The target is a DUF2158 domain-containing protein from Paracoccaceae, or possibly one domain of it. Its site joins the N-terminal loop to a second loop and nearby strand and helix residues.

Target sequence: MKVELGSVVYLKSGGPLMTVEELGEHADARCAWFVDLAVQREWFALAALQPQDPPKAGVASPAKKVVK

The binder is an antibody Fv, starting from: VH: QVQLPESGPRLVKPSETLSLTCSVSGESITSGYSSWTWIRQHPGKGLEWIGNILSSGSTSYSPSLKTRLTISIDTSKNQFYLRLNSATAADTAVYYCARMTRYYDYETDQVIQEVVWGQGTTVTVSS VL: DIVMTQSPLSLPVTPGEPASISCRSSQSLLHSNGLTFLDWYLQKPGQSPQLLIYLVSNRASGVPDRFSGSGSGTYFTLKISRVEAEDVGVYYCMQSLSRHSTFGQGTKVEIK

Predicted complex (target, then binder):
């Protein structure tokens, strides 16, 4: 199991839910969250993060393309 | 079973652009954990890291080549590219592409690192 | 950028004997996340390089346990406990701490 771009995570010690915006080359991820209306961004070691829900395995329902 | 064949002209004239393609099979180049890397090896010499590109388009280049070097990615073709402008005889080498992957496995609580190399292609820069 | 210096550059060995290769970096390879970004590669004659050891001491998949890595900060060692004929080739250390990775010069291991 791995954290993916767009995964929802939190620090293993607790704290707010964060969104993974970027996966780094040092086993780290840049995560974003809000404090009030201000977006916060910080790099965290992947080992310090807990994924809220693992990415679902392989097969998605057929996607409908919505074309106007 | 990821494979990374390199392709491109084997002979390049001085002052022309050295252009190579790495075709990625067995994996989507949009994978978030991989850096897509070029490395070269001059005749009888050691390995030289040239640069890389991430699926996001972010690049890092060797300072010695930075002014002549462009690495790009085409996710729809599952390929990444090397362009080295103003080639000289000093650019004669075997060129490798590589997928360098580093991720955290939550099942084992370990960082895992994997590298897949292409077979290499010899490029000669000569009149 | 970070300079990687290997010693020795040439290492003739007799099968069954141990071998040791050192690698020194011009600055610490310890990242603030606690990991040290030093890897070892082997390039066998006529082949592409292959990852041997990553993050100082972790063996890559399929690498025999006679290979071990150790070290910290700026000084690292690769050891082969008992050299086999298939171990000949050029060994490289590489740092991946900085944005611009760098290799050592290589150590040629050959049967004498």
């Amino acid at each position: 199991m791995k954290v993916e771009l767009g995964s929802v995570v939190y620090l293993k010690s607790g704290g707010p839910l964060m969104t993974v915006e970027e996966l780094g080359e040092h086993a780290d991820a840049r995560c974003a969250w809000f404090v009030d209306l201000a977006v916060q961004r910080e790099w965290f070691a992947l080992a310090a993060l807990q994924p809220q829900d693992p990415p679902k395995a392989g097969v998605a329902s057929p996607a409908k393309k919505v074309v106007k | 079973q990821v494979q990374l064949p390199e392709s491109g002209p084997r002979l390049v004239k001085p002052s022309e652009t050295l252009s190579l393609t790495c075709s990625v099979s067995g994996e989507s180049i949009t994978s978030g954990y991989s850096s897509w890397t070029w490395i070269r090896q001059h005749p009888g010499k050691g390995l030289e890291w040239i640069g890389n590109i991430l699926s996001s388009g972010s690049t890092s280049y060797s300072p010695s080549l930075k002014t002549r070097l462009t690495i790009s990615i085409d996710t729809s073709k599952n390929q990444f590219y090397l362009r080295l402008n103003s080639a000289t005889a000093a650019d004669t080498a075997v060129y490798y592409c590589a997928r360098m992957t580093r991720y955290y496995d939550y099942e084992t609580d370990q960082v895992i690192q994997e590298v897949v190399w292409g077979q290499g292609t010899t490029v000669t820069v000569s009149s | 950028d970070i300079v990687m210096t290997q010693s020795p550059l040439s290492l003739p060995v007799t099968p069954g004997e141990p071998a040791s290769i050192s690698c020194r970096s011009s600055q610490s390879l310890l990242h603030s996340n606690g990991l040290t970004f030093l890897d070892w590669y082997l390039q066998k004659p006529g082949q592409s390089p292959q990852l041997l050891i990553y993050l100082v001491s972790n063996r890559a998949s399929g690498v025999p346990d006679r290979f071990s890595g150790s070290g910290s900060g700026t000084y690292f060692t690769l050891k082969i406990s008992r050299v086999e004929a298939e171990d000949v080739g050029v060994y490289y250390c590489m740092q991946s701490l900085s944005r611009h990775s760098t290799f050592g010069q290589g150590t040629k291991v050959e049967i004498k």

Binder residues are marked HC (heavy chain) or LC (light chain), numbered sequentially along each chain; unmarked residues are the target's. All structures and binding effects here are model predictions, not experimental findings. Each mutant is made from and compared with the template, the best design so far.

Q: HC Asn52, in CDR-H2, hydrogen-bonds to Glu25. Can HC Asn52→Ser be regarded as beneficial for engaging the target?

A: No, it is predicted to be inconsequential, and the template stays. The shorter serine makes no lasting contact, so this hydrogen bond seems to contribute little.

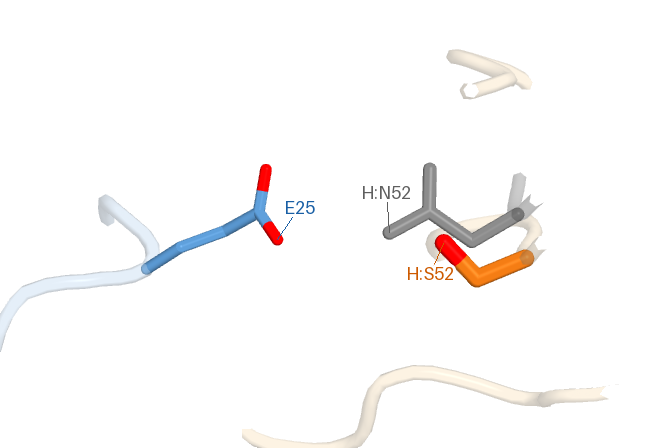
HC Asn52→Ser beside Glu25, with the old side chain gray, the new one orange and the target blue. Dashes in these pictures mark polar contacts in a single prediction; the description keeps to bonds found in a majority of the models.

Q: HC Tyr33, in CDR-H1, packs against Lys2, Val3 and Leu23 and hydrogen-bonds to the Val3 backbone. Does HC Tyr33→Gly gain or lose affinity?

A: It gains predicted affinity and becomes the template. Glycine only grazes Leu23, so the contacts do not explain the gain. Perhaps removing the ring lets the target settle more comfortably.

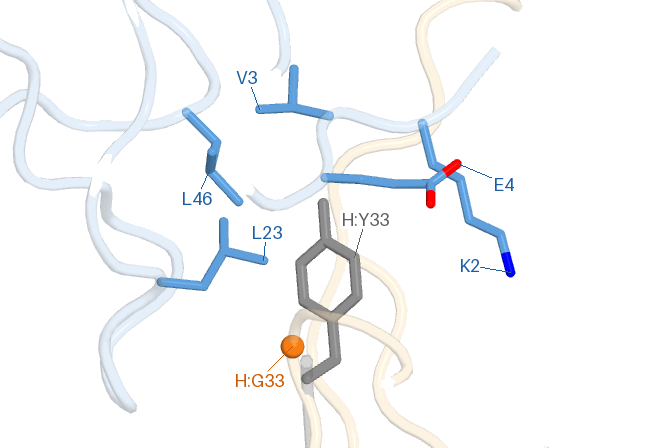
HC Tyr33→Gly with Lys2, Val3, Glu4, Leu23 and Leu46.

Q: HC Ser35 brushes Glu25, HC Tyr104 in CDR-H3 rests on Leu46 and Ala47, and the LC Ser96 backbone hydrogen-bonds to His26. If I introduce HC Ser35→Asn + HC Tyr104→Val + LC Ser96→Arg, does binding go down?

A: Yes, predicted binding drops sharply, and the mutant is discarded. The model cannot place it reliably on the target, so there are no new contacts to read, and no single substitution can be blamed.

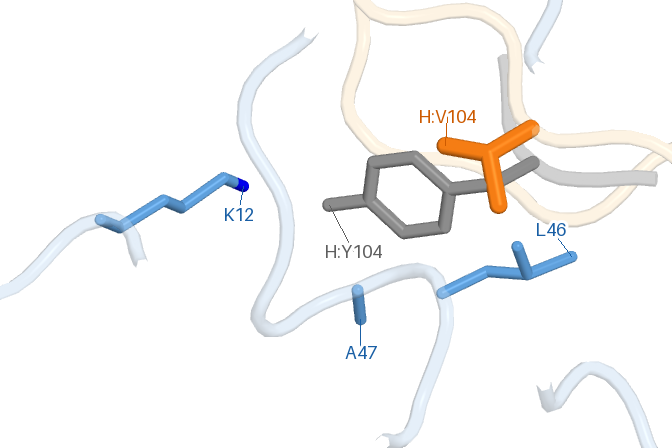
HC Tyr104→Val with Lys12, Leu46 and Ala47.

Q: HC Tyr106, in CDR-H3, lies against Val3, Leu49 and Pro51 and hydrogen-bonds to the Leu46 and Leu49 backbones. Is the effect of HC Tyr106→Arg on affinity positive, negative or null?

A: Negative, the model predicts, so the template stands. Arginine keeps only the Pro51 contact. A flexible, charged side chain probably suits this largely nonpolar patch poorly.

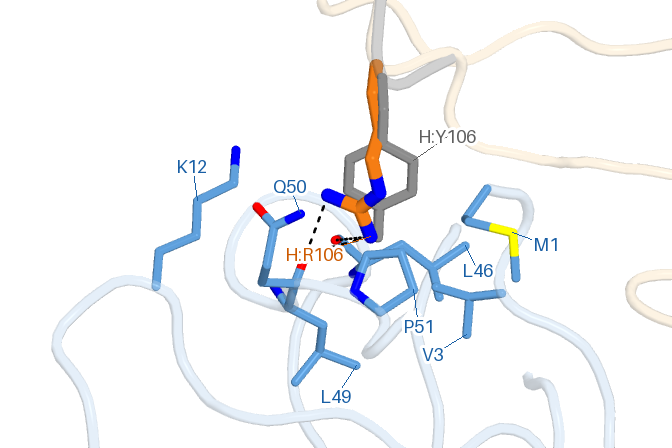
HC Tyr106→Arg with Met1, Val3, Lys12, Leu46, Leu49, Gln50 and Pro51.

Q: HC Arg102 in CDR-H3 hydrogen-bonds to the Glu25 backbone, LC His31 in CDR-L1 leans on His26, and LC Ser101 in CDR-L3 has no stable contact. Does HC Arg102→Leu + LC His31→Tyr + LC Ser101→Lys leave binding better or worse?

A: Better, by prediction, and all three enter the template. HC Leu102 packs against His26 and Ala27, LC Tyr31 keeps the His26 contact and hydrogen-bonds to Asp28, and LC Lys101 forms a salt bridge with Glu25. HC Tyr106 lets go of Leu49. Added packing and charge pairing could both help, but this mutant cannot separate them.

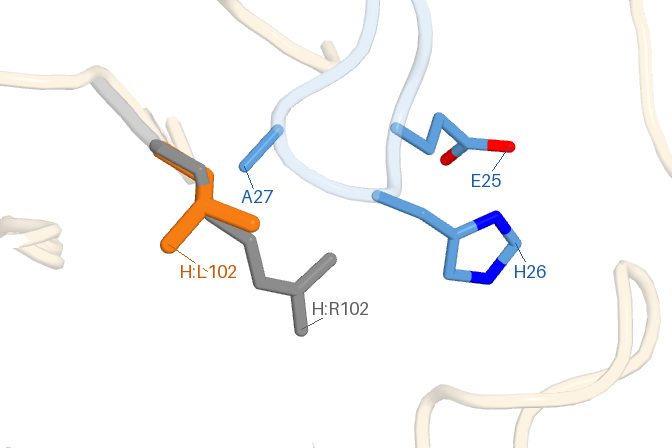
HC Arg102→Leu with Glu25, His26 and Ala27.

Q: HC Tyr106 now packs against Met1, Lys2, Val3 and Pro51, pairs backbone to backbone with Met1, and hydrogen-bonds to the Leu46 backbone. Is HC Tyr106→Phe beneficial?

A: No, it is predicted to be detrimental and is dropped. Phenylalanine touches Val3, Leu49 and Pro51, but both hydrogen bonds vanish. The tyrosine hydroxyl probably anchors the ring, helping the loop line up with Met1.

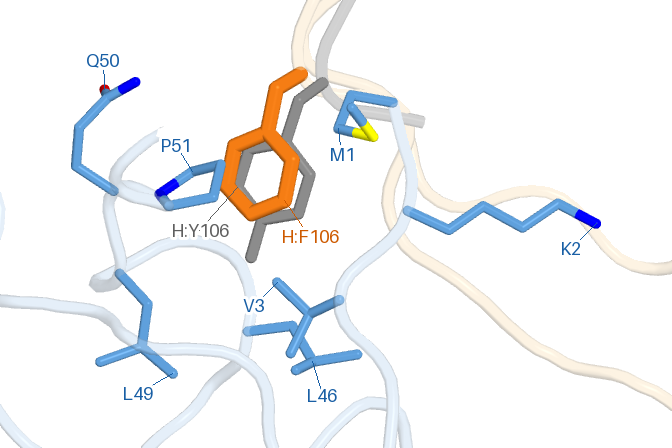
HC Tyr106→Phe with Met1, Lys2, Val3, Leu46, Leu49, Gln50 and Pro51.

Q: HC Thr30, in CDR-H1, has no persistent contact with the target. Does the HC Thr30→Ser mutant gain or lose affinity?

A: Neither; computed affinity is conserved, and threonine stays. Serine just skims Leu5, and a methyl group at the rim probably matters little.

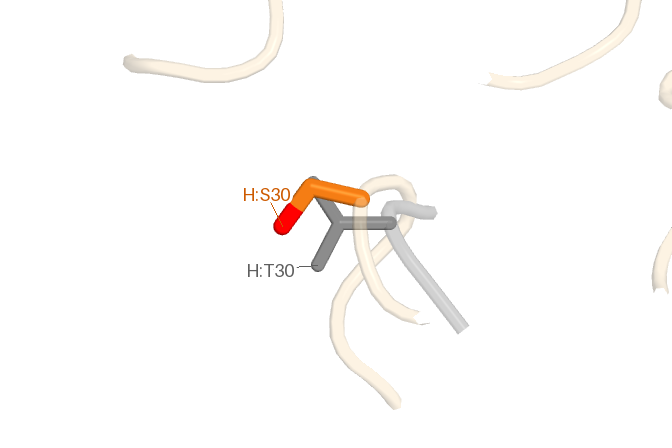
HC Thr30→Ser, with no target residue close enough to draw.

Q: LC Leu97, in CDR-L3, hydrogen-bonds to His26 through its backbone. So if I introduce LC Leu97→His, does binding go down?

A: No, it holds steady in the model, and the template is unchanged. The bond survives, presumably because it needs no particular side chain. Elsewhere, HC Ser56 comes to rest on Glu22.

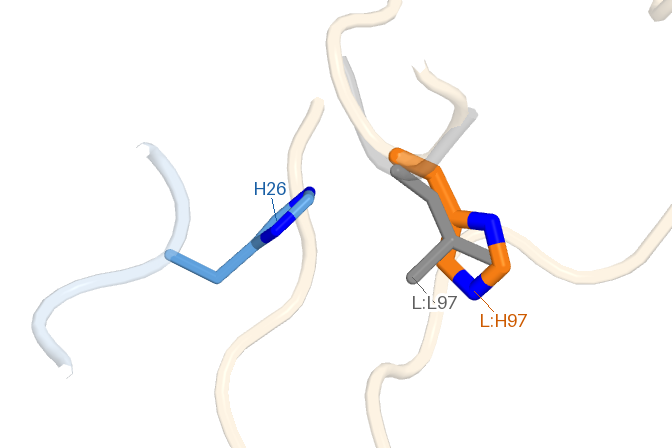
LC Leu97→His beside His26.

Q: HC Ser35, in CDR-H1, lightly touches Glu25. Is the effect of HC Ser35→Asp positive, negative or null?

A: Negative for predicted affinity, so serine remains. Aspartate puts a negative charge close to Glu25, and the hydrogen bonds from HC Asn52 to Glu25 and LC Ser96 to His26 disappear. Repulsion probably unsettles this target loop.

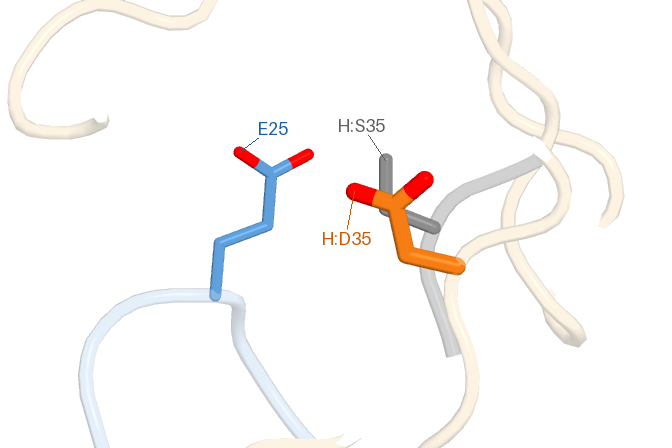
HC Ser35→Asp beside Glu25.

Q: HC Tyr106 still covers Met1, Lys2, Val3 and Pro51, with hydrogen bonds to the Met1 and Leu46 backbones. Does HC Tyr106→Lys leave binding better or worse?

A: Worse, the model suggests, and it is set aside. Lysine trades all those contacts for a hydrogen bond to Gln50. HC Tyr104 gains a hydrogen bond to Lys12, while HC Asp109 loses its salt bridge there. Like arginine, lysine seems unable to replace the ring's broad packing.

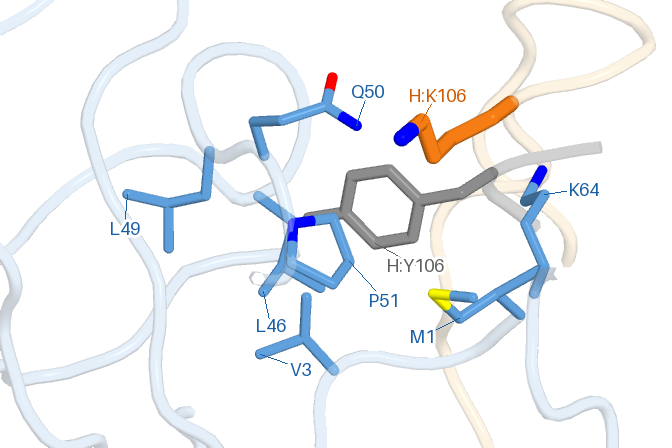
HC Tyr106→Lys with Met1, Val3, Leu46, Leu49, Gln50, Pro51 and Lys64.

Q: HC Tyr104 sits against the helical residues Leu46 and Ala47. Can HC Tyr104→His be regarded as beneficial?

A: Yes, it is predicted to be beneficial and joins the template. Histidine keeps both contacts, while HC Asp105 gains a hydrogen bond to the Met1 backbone and HC Val111 leaves Ala27. The smaller ring may let CDR-H3 shift toward the target's N-terminus.

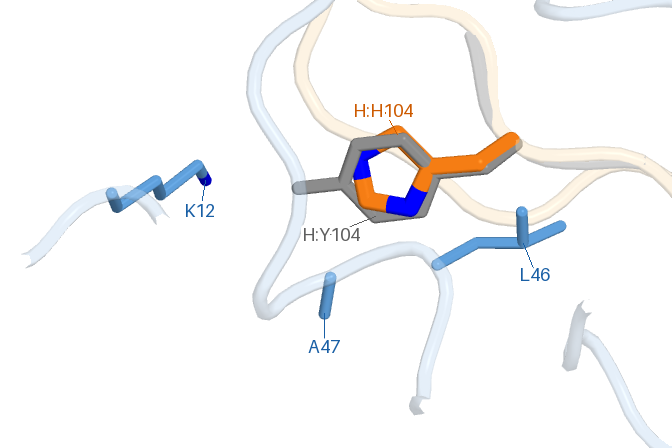
HC Tyr104→His with Lys12, Leu46 and Ala47.

Q: LC Leu97 holds His26 by a backbone hydrogen bond. Does LC Leu97→Val gain or lose affinity?

A: Neither; modelled affinity is conserved, and leucine is retained. The backbone bond persists, apparently indifferent to a shorter side chain.

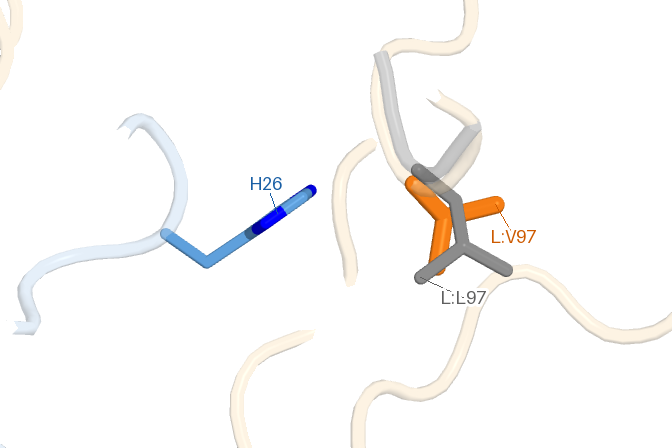
LC Leu97→Val beside His26.

Q: At that same backbone contact with His26, does binding go down if I introduce LC Leu97→Phe?

A: No, it is expected to hold steady, so the template carries on. The ring adds no contact and preserves the bond, again suggesting that the main chain does the work.

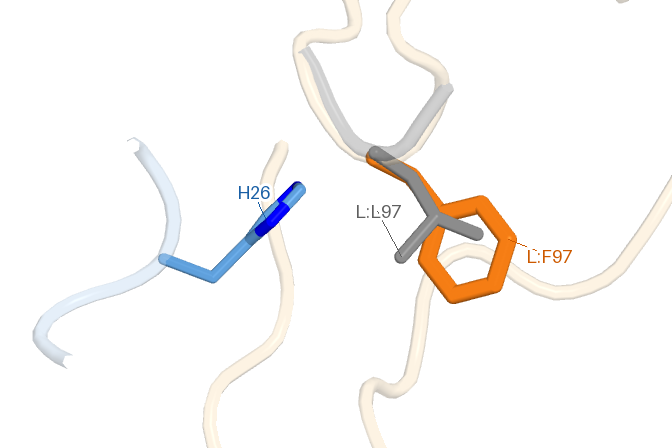
LC Leu97→Phe beside His26.

Q: In CDR-H3, HC Tyr103 packs against Lys2, HC Tyr106 keeps its packing and its bonds to Met1 and Leu46, and HC Glu107 grazes Met1. Is the effect of HC Tyr103→Leu + HC Tyr106→Phe + HC Glu107→Gln positive, negative or null?

A: Negative in the prediction, and none is kept. HC Leu103 only brushes Lys2, HC Gln107 has no lasting contact, and HC Asp105 loses its bond to Met1. HC Phe106 packs against Lys2, Val3, Leu46, Leu49 and Pro51 without hydrogen bonds. Phenylalanine alone was unfavorable earlier and may account for this result; the other two remain unresolved.

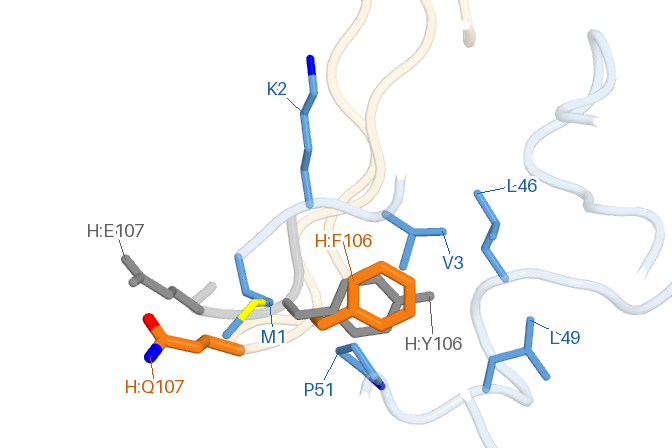
HC Tyr106→Phe + HC Glu107→Gln with Met1, Lys2, Val3, Leu46, Leu49 and Pro51.

Q: HC Asp105, in CDR-H3, hydrogen-bonds to the Met1 backbone. Tell me whether HC Asp105→Ser leaves binding better or worse.

A: Worse, as computed, so aspartate stays. Serine makes only glancing contact with Met1, and the return of HC Val111 to Ala27 does not compensate. Aspartate's reach and charge probably suit the target's free N-terminus.

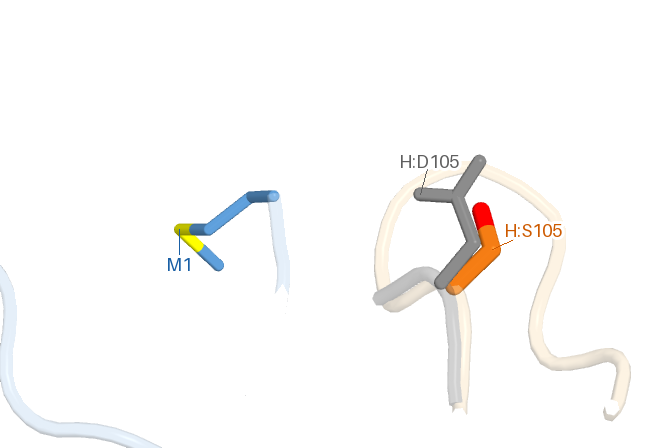
HC Asp105→Ser beside Met1.

Q: LC Ser96, in CDR-L3, hydrogen-bonds to His26 through its backbone. Is LC Ser96→Leu beneficial?

A: No, its predicted effect is inconsequential, and it is not adopted. Leucine keeps the bond and adds no packing, so the serine hydroxyl appears unnecessary.

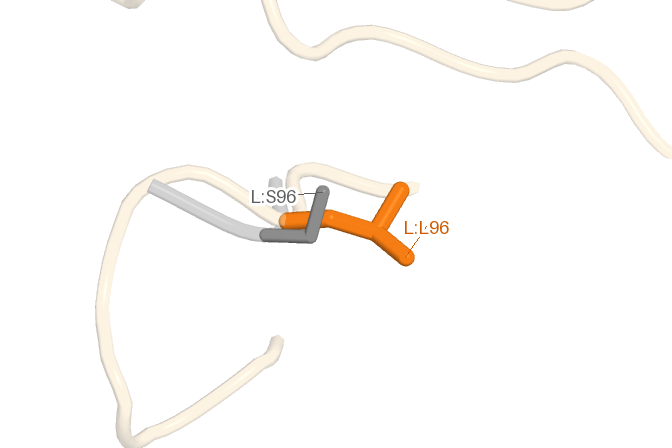
LC Ser96→Leu, with no target residue close enough to draw.

Q: At the same backbone link to His26, does LC Ser96→Gly gain or lose affinity?

A: Neither; predicted affinity is conserved, and serine remains. The bond forms even without a side chain, as befits a main-chain interaction.

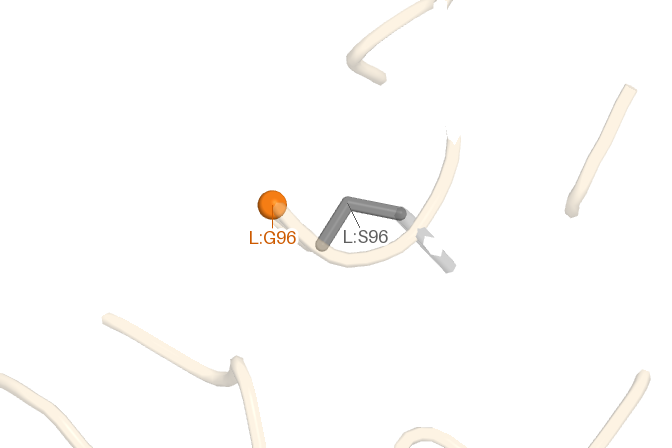
LC Ser96→Gly, with no target residue close enough to draw.

Q: HC Leu102 packs against His26 and Ala27. If I introduce HC Leu102→Arg, restoring the starting residue, does binding go down?

A: Yes, modelled binding drops, and leucine is kept. Arginine regains its hydrogen bond to the Glu25 backbone but gives up the packing. HC Val111 returns to Ala27, and HC Asp105 loses its bond to Met1. This single reversal suggests that leucine's compact, nonpolar shape contributed to the earlier triple mutant's gain.

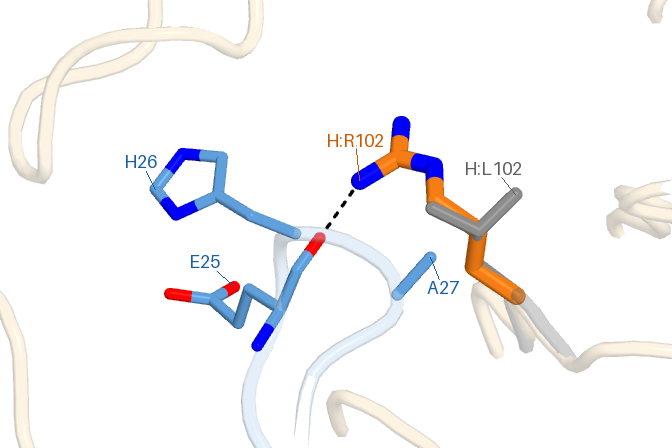
HC Leu102→Arg with Glu25, His26 and Ala27.

The best design carries HC Tyr33→Gly + HC Arg102→Leu + HC Tyr104→His + LC His31→Tyr + LC Ser101→Lys. It is predicted to bind far better than the start, though its modelled interface is only moderately confident.

Final sequence: VH: QVQLPESGPRLVKPSETLSLTCSVSGESITSGGSSWTWIRQHPGKGLEWIGNILSSGSTSYSPSLKTRLTISIDTSKNQFYLRLNSATAADTAVYYCARMTLYHDYETDQVIQEVVWGQGTTVTVSS VL: DIVMTQSPLSLPVTPGEPASISCRSSQSLLYSNGLTFLDWYLQKPGQSPQLLIYLVSNRASGVPDRFSGSGSGTYFTLKISRVEAEDVGVYYCMQSLSRHKTFGQGTKVEIK

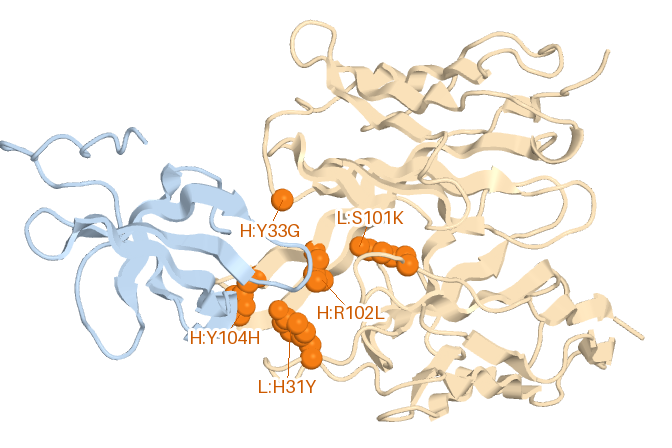
The whole final complex, target pale blue and binder pale orange, with side chains that differ from the start as orange spheres.

The predictions favor a binder that holds two patches. On the one around Met1, Val3, Leu46 and Pro51, they favor tyrosine at HC 106, offering both a ring and a hydroxyl, aspartate at HC 105 for the target's N-terminus, and histidine over tyrosine at HC 104. Nearby, glycine fares better than tyrosine at HC 33. HC Tyr103 packing on Lys2 and HC Asp109 pairing with Lys12 also feature, though neither is tested alone.

On the Glu25 to Ala27 loop, they favor nonpolar leucine at HC 102. LC Tyr31 and LC Phe37 against His26, LC Asn33 bonded to its backbone, and LC Lys101 paired with Glu25 complete the modelled grip, with their individual worth unknown. LC 96 and LC 97 bond through their backbones and tolerate varied side chains, while HC 30 and HC 52 accept serine.

The predictions advise against arginine, lysine or phenylalanine at HC 106, serine at HC 105, arginine at HC 102, and a negative charge at HC 35 beside Glu25.